# Mutating a minibinder against a NifU family protein

The target is a NifU family protein from a Bacteroidota bacterium.

Target sequence: MLIYTEVTPNPQSIKFVVPAETPLLDRGTWEATQPSPTDPPLLQALWAIPGVKALFLTRAFLTVTKSEEAPWHTLIPQVKEVLRQHLPNGPLANPHASSQPTTSEGLEKQIQAILEEYVRPGIAMDGGDVEFVGYAEGVVRLRLQGSCSGCPSSLYTLKAGIEALLTRLIPEVHTVEAVE

Starting binder: NIPKTPEELRQYRYDQRLSRVSKPYYLRRVLLNQTLGRMRAIAGYVAASTDEAMADERRHNQRRYRENRRYARRLRRQIRRLARIIRAIKAEQ

Modelled complex:
């Protein structure tokens, strides 16, 4: 089983790309920032690795965010071994697979289309995702996940880039806020 | 807003023409910025990586860098072409 690591713009986050035939999740994404008693065995084993601070799962990759003190050269082999042991058991059932907010409103539809086409694919290449939360009174609210949520400088640069894009293309947008 | 005069109709058509090329132009500039940022992260990792135990990961990320560089070149060409079209539309006004 071949699992590759891909560095991200966040030095505390690395993306682990899994084979297409052994997906991590049945659908959607799963962000975990602390262990839970209801975690499936794969997540329990990942949390057992010293230095793991956050986990972000998609069908195609796992993004691990580490504590500042933990070295990648120690973490990477341990994460790969956990993945090799658990991926053959099939994809996890995602308990957080809520549908994205269903919207048919023209303005929100325009915002989501721009995010989906040009923002989300690039963020996924970097081991993260962005979720549209809502729009009100000129303000677009987004939730940044995975590699995007763990680094203040990466957050500021990404927020500023999305804000510049949306305000230029959609006159009703004035600012973008990251929400938790 | 429906144009009601010949002058309003000309402005509406101009705005439509400009929008059809401006939108893909700005979206490609965002993609280029993302791609350049990714390339910087990869270059920093590769420059700092000297551990032979990580040689496979380094080589994989070197390939990623080259793929992103090709993509950035393609985006730059598309941006230049769209910029020329935008300038031409504006010069007709």
């Amino acid at each position: 089983m071949l699992i590759y690591t891909e560095v991200t713009p966040n030095p505390q986050s690395i993306k682990f790309v899994v084979p297409a035939e052994t997906p991590l999740l049945d659908r959607g994404t799963w962000e975990a920032t602390q262990p839970s008693p209801t975690d499936p065995p794969l997540l329990q084993a990942l949390w057992a690795i010293p230095g793991v601070k956050a986990l972000f799962l998609t069908r195609a990759f796992l993004t691990v965010t580490k504590s500042e003190e933990a070295p990648w050269h120690t973490l990477i082999p341990q994460v790969k071994e956990v993945l090799r042991q658990h991926l053959p058991n099939g994809p996890l059932a995602n308990p957080h697979a809520s549908s994205q907010p269903t919207t048919s409103e023209g303005l929100e539809k325009q915002i989501q289309a721009i995010l989906e086409e040009y923002v989300r694919p690039g963020i996924a290449m970097d081991g993260g995702d962005v979720e549209f939360v809502g729009y009100a009174e000129g303000v677009v609210r987004l939730r940044l996940q995975g590699s995007c949520s763990g680094c203040p400088s990466s957050l500021y640069t990404l927020k500023a880039g999305i804000e510049a894009l949306l305000t230029r293309l959609i006159p009703e947008v004035h600012t973008v806020e990251a929400v938790e | 807003n429906i144009p009601k005069t010949p002058e309003e109709l000309r402005q509406y058509r101009y705005d439509q023409r400009l929008s059809r090329v401006s939108k893909p132009y700005y979206l490609r500039r965002v993609l280029l910025n993302q791609t350049l940022g990714r390339m910087r992260a990869i270059a920093g990792y590769v420059a700092a990586s000297t551990d032979e135990a990580m040689a496979d990961e380094r080589r994989h990320n070197q390939r990623r860098y080259r793929e992103n560089r090709r993509y950035a070149r393609r985006l730059r060409r598309q941006i230049r072409r769209l910029a020329r079209i935008i300038r031409a539309i504006k010069a007709e006004q």

All the structures and binding outcomes here come from computation, and none has been measured.

## Valine 30 to tyrosine

In silico, changing valine 30 to tyrosine in the binder's first helix should raise affinity substantially over the starting design. Val30 touches only the target's Leu165, while Tyr30 also reaches Val119, Gly161 and Ile162. The larger ring probably covers a hydrophobic patch that valine leaves mostly open. This candidate becomes the current lead.

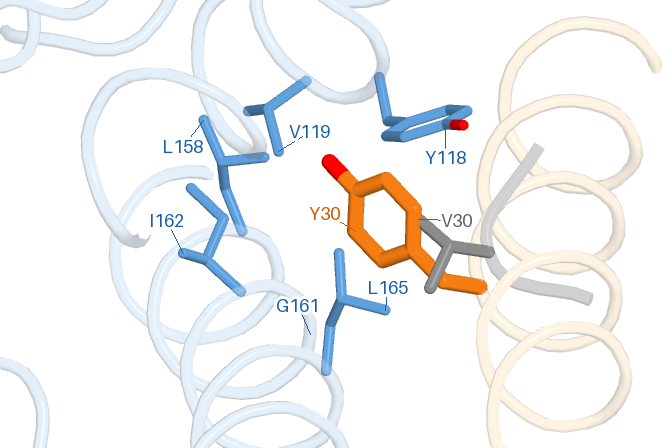
Valine 30 (gray) to tyrosine (orange), with target residues in blue, including Val119, Gly161, Ile162 and Leu165. Only one of the repeated predictions is pictured each time, with dashes for its possible hydrogen bonds; a bond that most other predictions lack is treated as absent in the text.

## Tyrosine 30 to glutamate

Tyrosine 30 to glutamate is flagged for a large predicted loss of affinity. The model cannot place this candidate reliably, so there are no new contacts to read. A likely cause is that the mutation removes the ring and offers a carboxylate, which is costly to bury, to the target's nonpolar patch. Tyr30 stays.

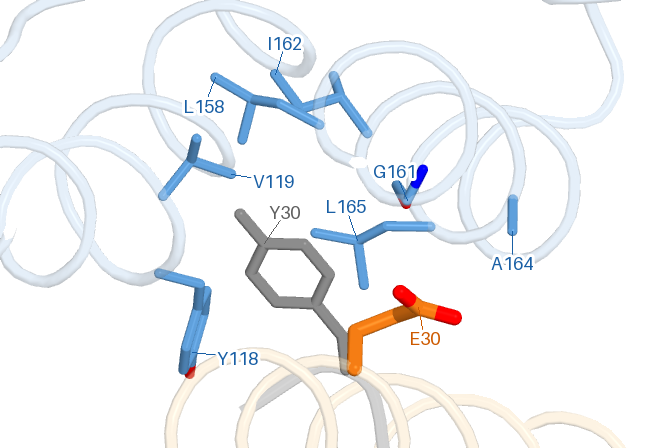
Tyrosine 30 to glutamate, with target residues including Val119, Ile162 and Leu165.

## Arginine 64 to leucine

What arginine 64 to leucine does to predicted binding, relative to the current lead, is reduce it sharply. From the binder's second helix, Arg64 lies against the target's Glu6, forms a salt bridge with it and hydrogen bonds to the backbone of Val7. Leucine can make neither polar interaction, which may be why no dependable bound arrangement emerges.

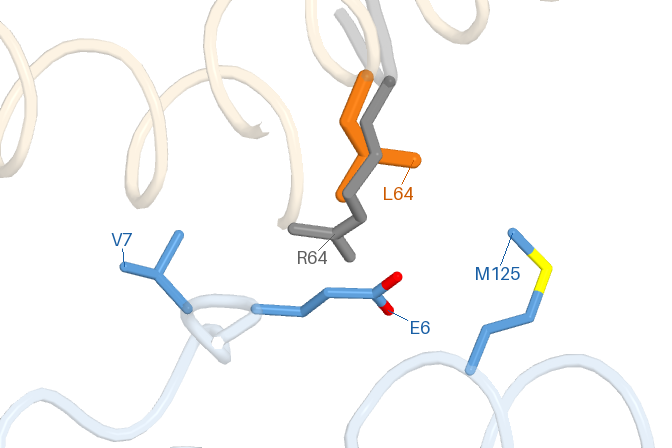
Arginine 64 to leucine, with the target's Glu6, Val7 and Met125.

## Histidine 60 to tyrosine

By computation, histidine 60 to tyrosine should lower affinity considerably. His60, in the second helix, rests on the target's Tyr4 and Glu6 and hydrogen bonds to Glu6. Tyrosine keeps all of that and adds the target's Thr5, while elsewhere binder Leu27 loses contact with target Leu165. The bigger ring might shift how the binder sits, but the contacts do not really explain so large a drop.

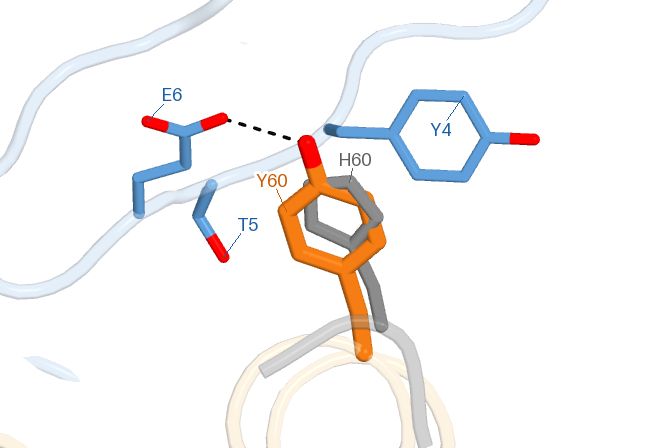
Histidine 60 to tyrosine, with the target's Tyr4, Thr5 and Glu6.

## Arginine 38 to asparagine

The flag on arginine 38 to asparagine is a steep fall in predicted affinity. Arg38, in the first helix, does three jobs on the target: it hydrogen bonds to the Gly122 backbone, leans on Met125 and pairs with Asp126. Asparagine is neutral and much shorter, so it probably cannot span that site. The candidate's placement is too uncertain to assign contacts.

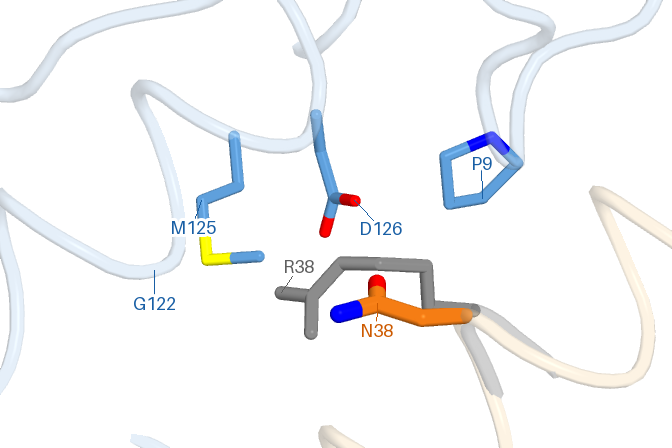
Arginine 38 to asparagine, overlaid on the earlier design's pose, with the target's Pro9, Gly122, Met125 and Asp126.

## Tyrosine 26 to glutamate

The modelled effect of tyrosine 26 to glutamate is much weaker binding than in the current lead. Tyr26, in the first helix, lies against the target's Arg168. Glutamate keeps that contact and adds a salt bridge, so the contacts alone do not account for the loss. Perhaps a broad ring against arginine is worth more here than a charge pair competing with water.

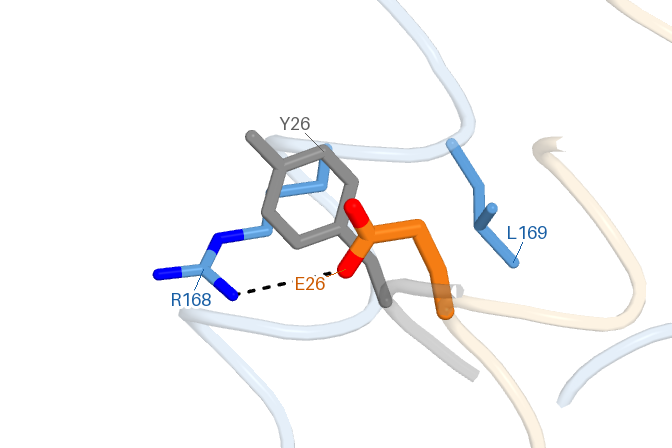
Tyrosine 26 to glutamate, with the target's Arg168 and Leu169.

## Arginine 64 to tryptophan

In silico, arginine 64 to tryptophan should cut affinity heavily. As with leucine, the model settles on no trustworthy complex. Tryptophan offers bulk and a hydrogen bond donor, but no charge to pair with the target's Glu6. Together, the two candidates suggest that this position needs arginine's charge and flexible reach.

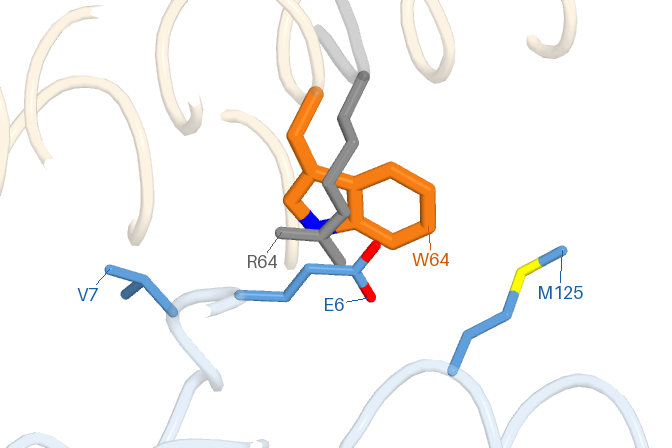
Arginine 64 to tryptophan, with the target's Glu6, Val7 and Met125.

## Arginine 38 to lysine

Arginine 38 to lysine draws a flag for a major loss of predicted affinity. The positive charge survives, yet the binder has no well-defined position on the target. Since asparagine also fares badly, the likely requirement is arginine's flat guanidinium group, whose several donors can engage the target's Gly122 backbone and Asp126 at once.

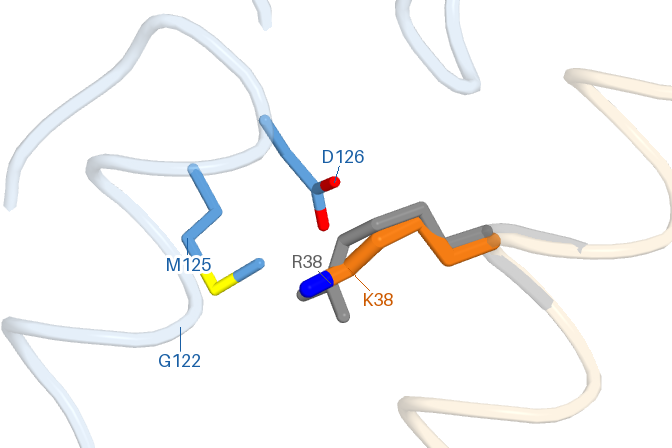
Arginine 38 to lysine, overlaid on the earlier design's pose, with the target's Gly122, Met125 and Asp126.

## Tyrosine 30 to alanine

What tyrosine 30 to alanine does to computed binding is weaken it greatly. Ala30 keeps only the target's Leu165, giving up Val119, Gly161 and Ile162. That is the same footprint valine has, which supports the idea that this patch rewards a large, mostly nonpolar side chain. The current lead still carries Tyr30 as its only mutation.

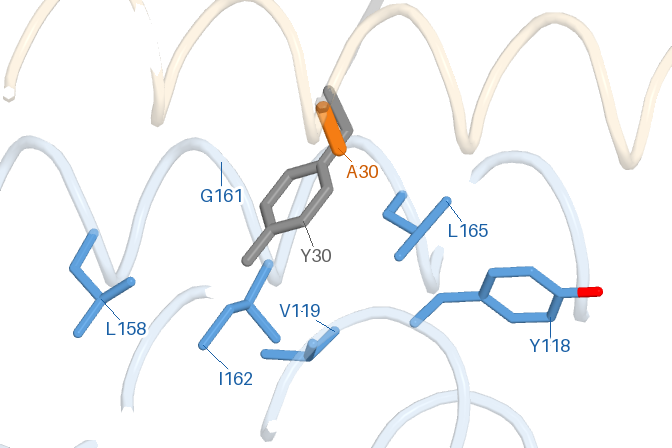
Tyrosine 30 to alanine, with target residues including Val119, Gly161, Ile162 and Leu165.

## Alanine 41 to arginine

According to the model, alanine 41 to arginine should raise affinity. Ala41, in the first helix, only grazes the target's loop at Val7, Thr8 and Pro9. Arginine settles against Pro9 and forms a salt bridge with the target's Asp126, already a partner of binder Arg38.

Other contacts move too. Binder Lys23 gains a hydrogen bond to the backbone of target Leu169, binder Tyr45 gains one to target Thr5, and binder Leu31 meets target Tyr118. Meanwhile, the binder's Tyr30, Ile42 and Met54 lose touch with the target's Ile162, Val7 and Ile76, respectively. The new salt bridge is a plausible source of the gain, though these shifts may contribute. This candidate becomes the current lead.

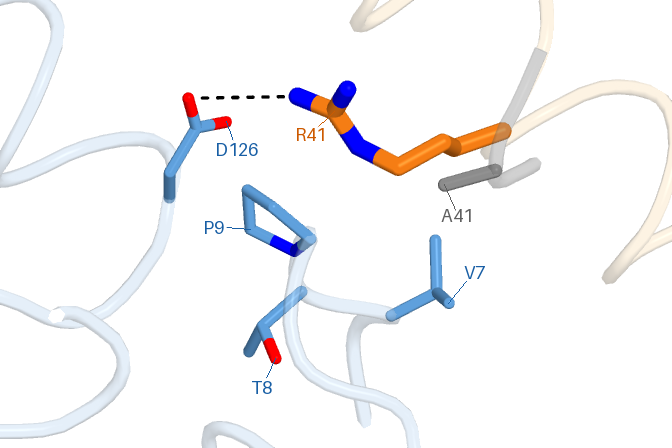
Alanine 41 to arginine, with the target's Val7, Thr8, Pro9 and Asp126.

## Tyrosine 26 to phenylalanine

Tyrosine 26 to phenylalanine is flagged as about neutral for predicted affinity. In the current lead, Tyr26 both contacts the target's Arg168 and hydrogen bonds to it, whereas phenylalanine keeps only the packing. Alongside the glutamate result, this suggests that the ring matters and the hydroxyl is dispensable. Tyr26 is retained.

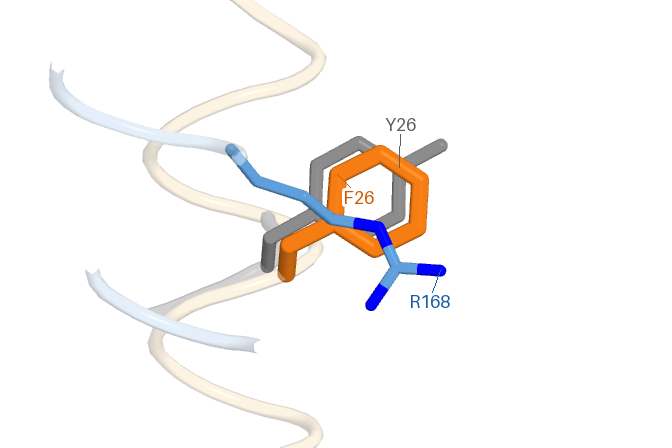
Tyrosine 26 to phenylalanine, with the target's Arg168.

## Arginine 41 to lysine

Relative to the current lead, the expected effect of arginine 41 to lysine is to reduce binding. Lysine still touches the target's Pro9 but misses the salt bridge to Asp126. Elsewhere, binder Arg64 gains a hydrogen bond to the backbone of target Met125, and binder Glu57 loses contact with target Tyr4. Neither alanine nor lysine pairs with Asp126, so arginine's extra reach probably matters. Arg41 stays.

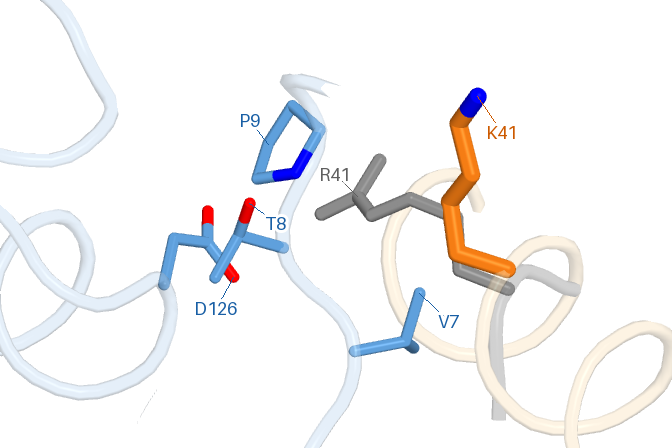
Arginine 41 to lysine, with the target's Val7, Thr8, Pro9 and Asp126.

## Leucine 31 to methionine

In silico, leucine 31 to methionine should leave affinity about where it is. Either side chain rests on the target's Tyr118 from the first helix, so both appear to supply enough nonpolar surface. At the target's Leu169, a new contact from binder Leu27 accompanies the loss of the hydrogen bond from binder Lys23. The current lead keeps Leu31.

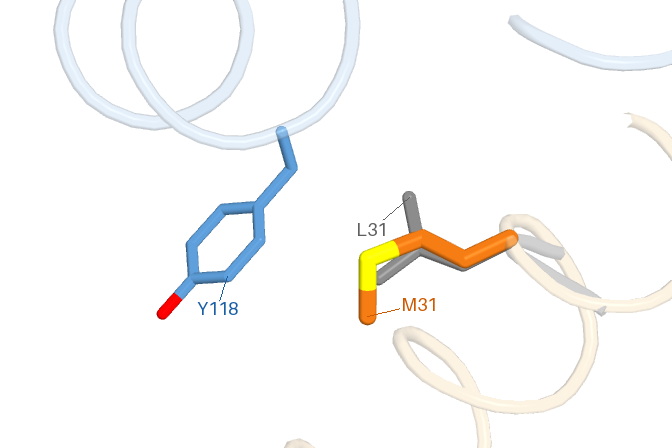
Leucine 31 to methionine, with the target's Tyr118.

## Leucine 27 to isoleucine

The flag on leucine 27 to isoleucine is a predicted affinity gain. Leu27, in the first helix, contacts the target's Tyr118 and Leu165, while isoleucine keeps Tyr118 and trades Leu165 for Leu169. The two side chains are the same size, so shape is the likely explanation: branching nearer the backbone may fit this hydrophobic surface better. Ile27 joins Tyr30 and Arg41 in the current lead.

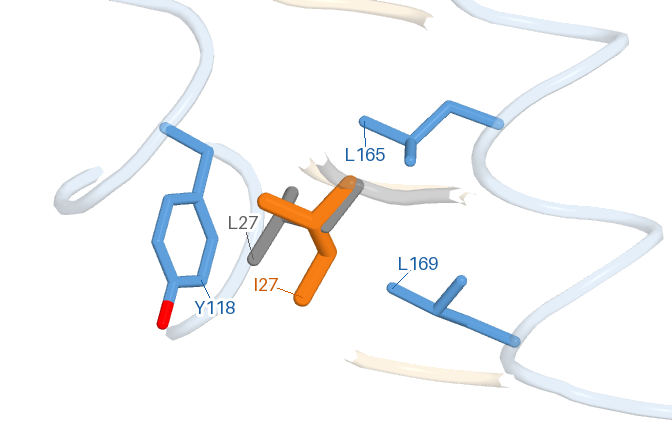
Leucine 27 to isoleucine, with the target's Tyr118, Leu165 and Leu169.

## Glutamate 57 to aspartate

What glutamate 57 to aspartate does to predicted binding is essentially nothing. Glu57, in the second helix, lies along the target's Tyr4 and Thr5, hydrogen bonds to both the backbone and side chain of Thr5, and pairs with Lys80. The shorter aspartate keeps only the side-chain hydrogen bond and the salt bridge, while binder Met54 regains target Ile76. The surviving polar contacts may be enough, or the regained packing may compensate. Glu57 stays.

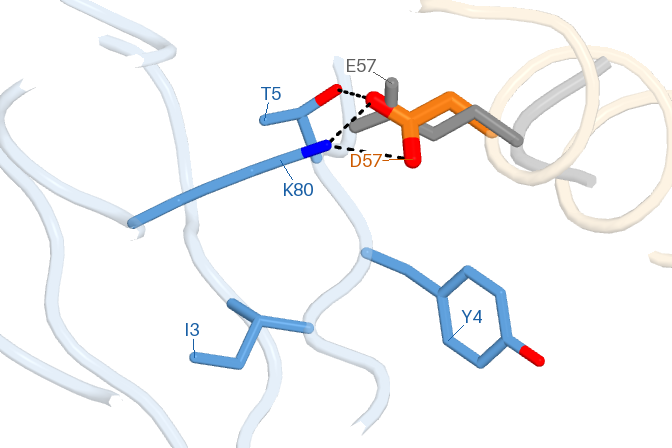
Glutamate 57 to aspartate, with the target's Ile3, Tyr4, Thr5 and Lys80.

## What this target wants from a binder

The best design overall combines leucine 27 to isoleucine, valine 30 to tyrosine and alanine 41 to arginine. It is predicted to bind far better than the start, with a confidently modelled interface.

Final binder: NIPKTPEELRQYRYDQRLSRVSKPYYIRRYLLNQTLGRMRRIAGYVAASTDEAMADERRHNQRRYRENRRYARRLRRQIRRLARIIRAIKAEQ

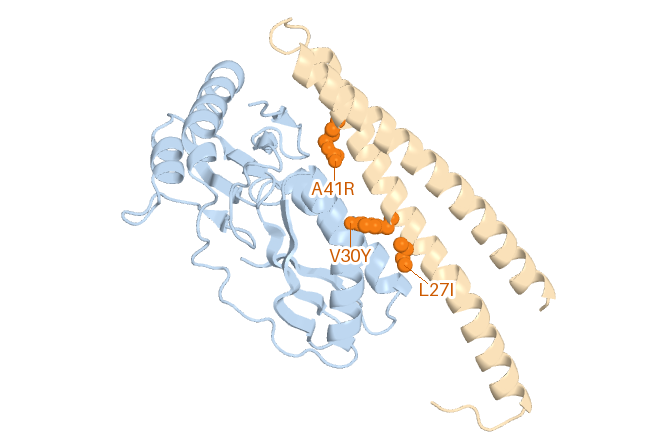
The final complex, with the target pale blue, the binder pale orange and the side chains that differ from the start as orange spheres.

Along the binder's first helix, the predictions favor a large aromatic at 30 against the target's Val119, Gly161 and Leu165, and either tyrosine or phenylalanine at 26 against its Arg168. Around the target's Tyr118, they favor isoleucine at 27 and accept leucine or methionine at 31. Binder positions 38 and 41 do best as arginines, both paired with the target's Asp126.

On the second helix, they favor His60 and Arg64 facing the target's Glu6, and accept either acidic residue at 57 beside its Thr5 and Lys80. The binder's Lys23, Tyr45 and Asn61 also supply hydrogen bonds, although no candidate tests them.

The predictions argue against small or acidic residues at 30, glutamate at 26, tyrosine at 60, hydrophobic replacements at 64 and asparagine at 38. Even lysine falls short at 38 and 41, where the target appears to want arginine's shape as well as its charge.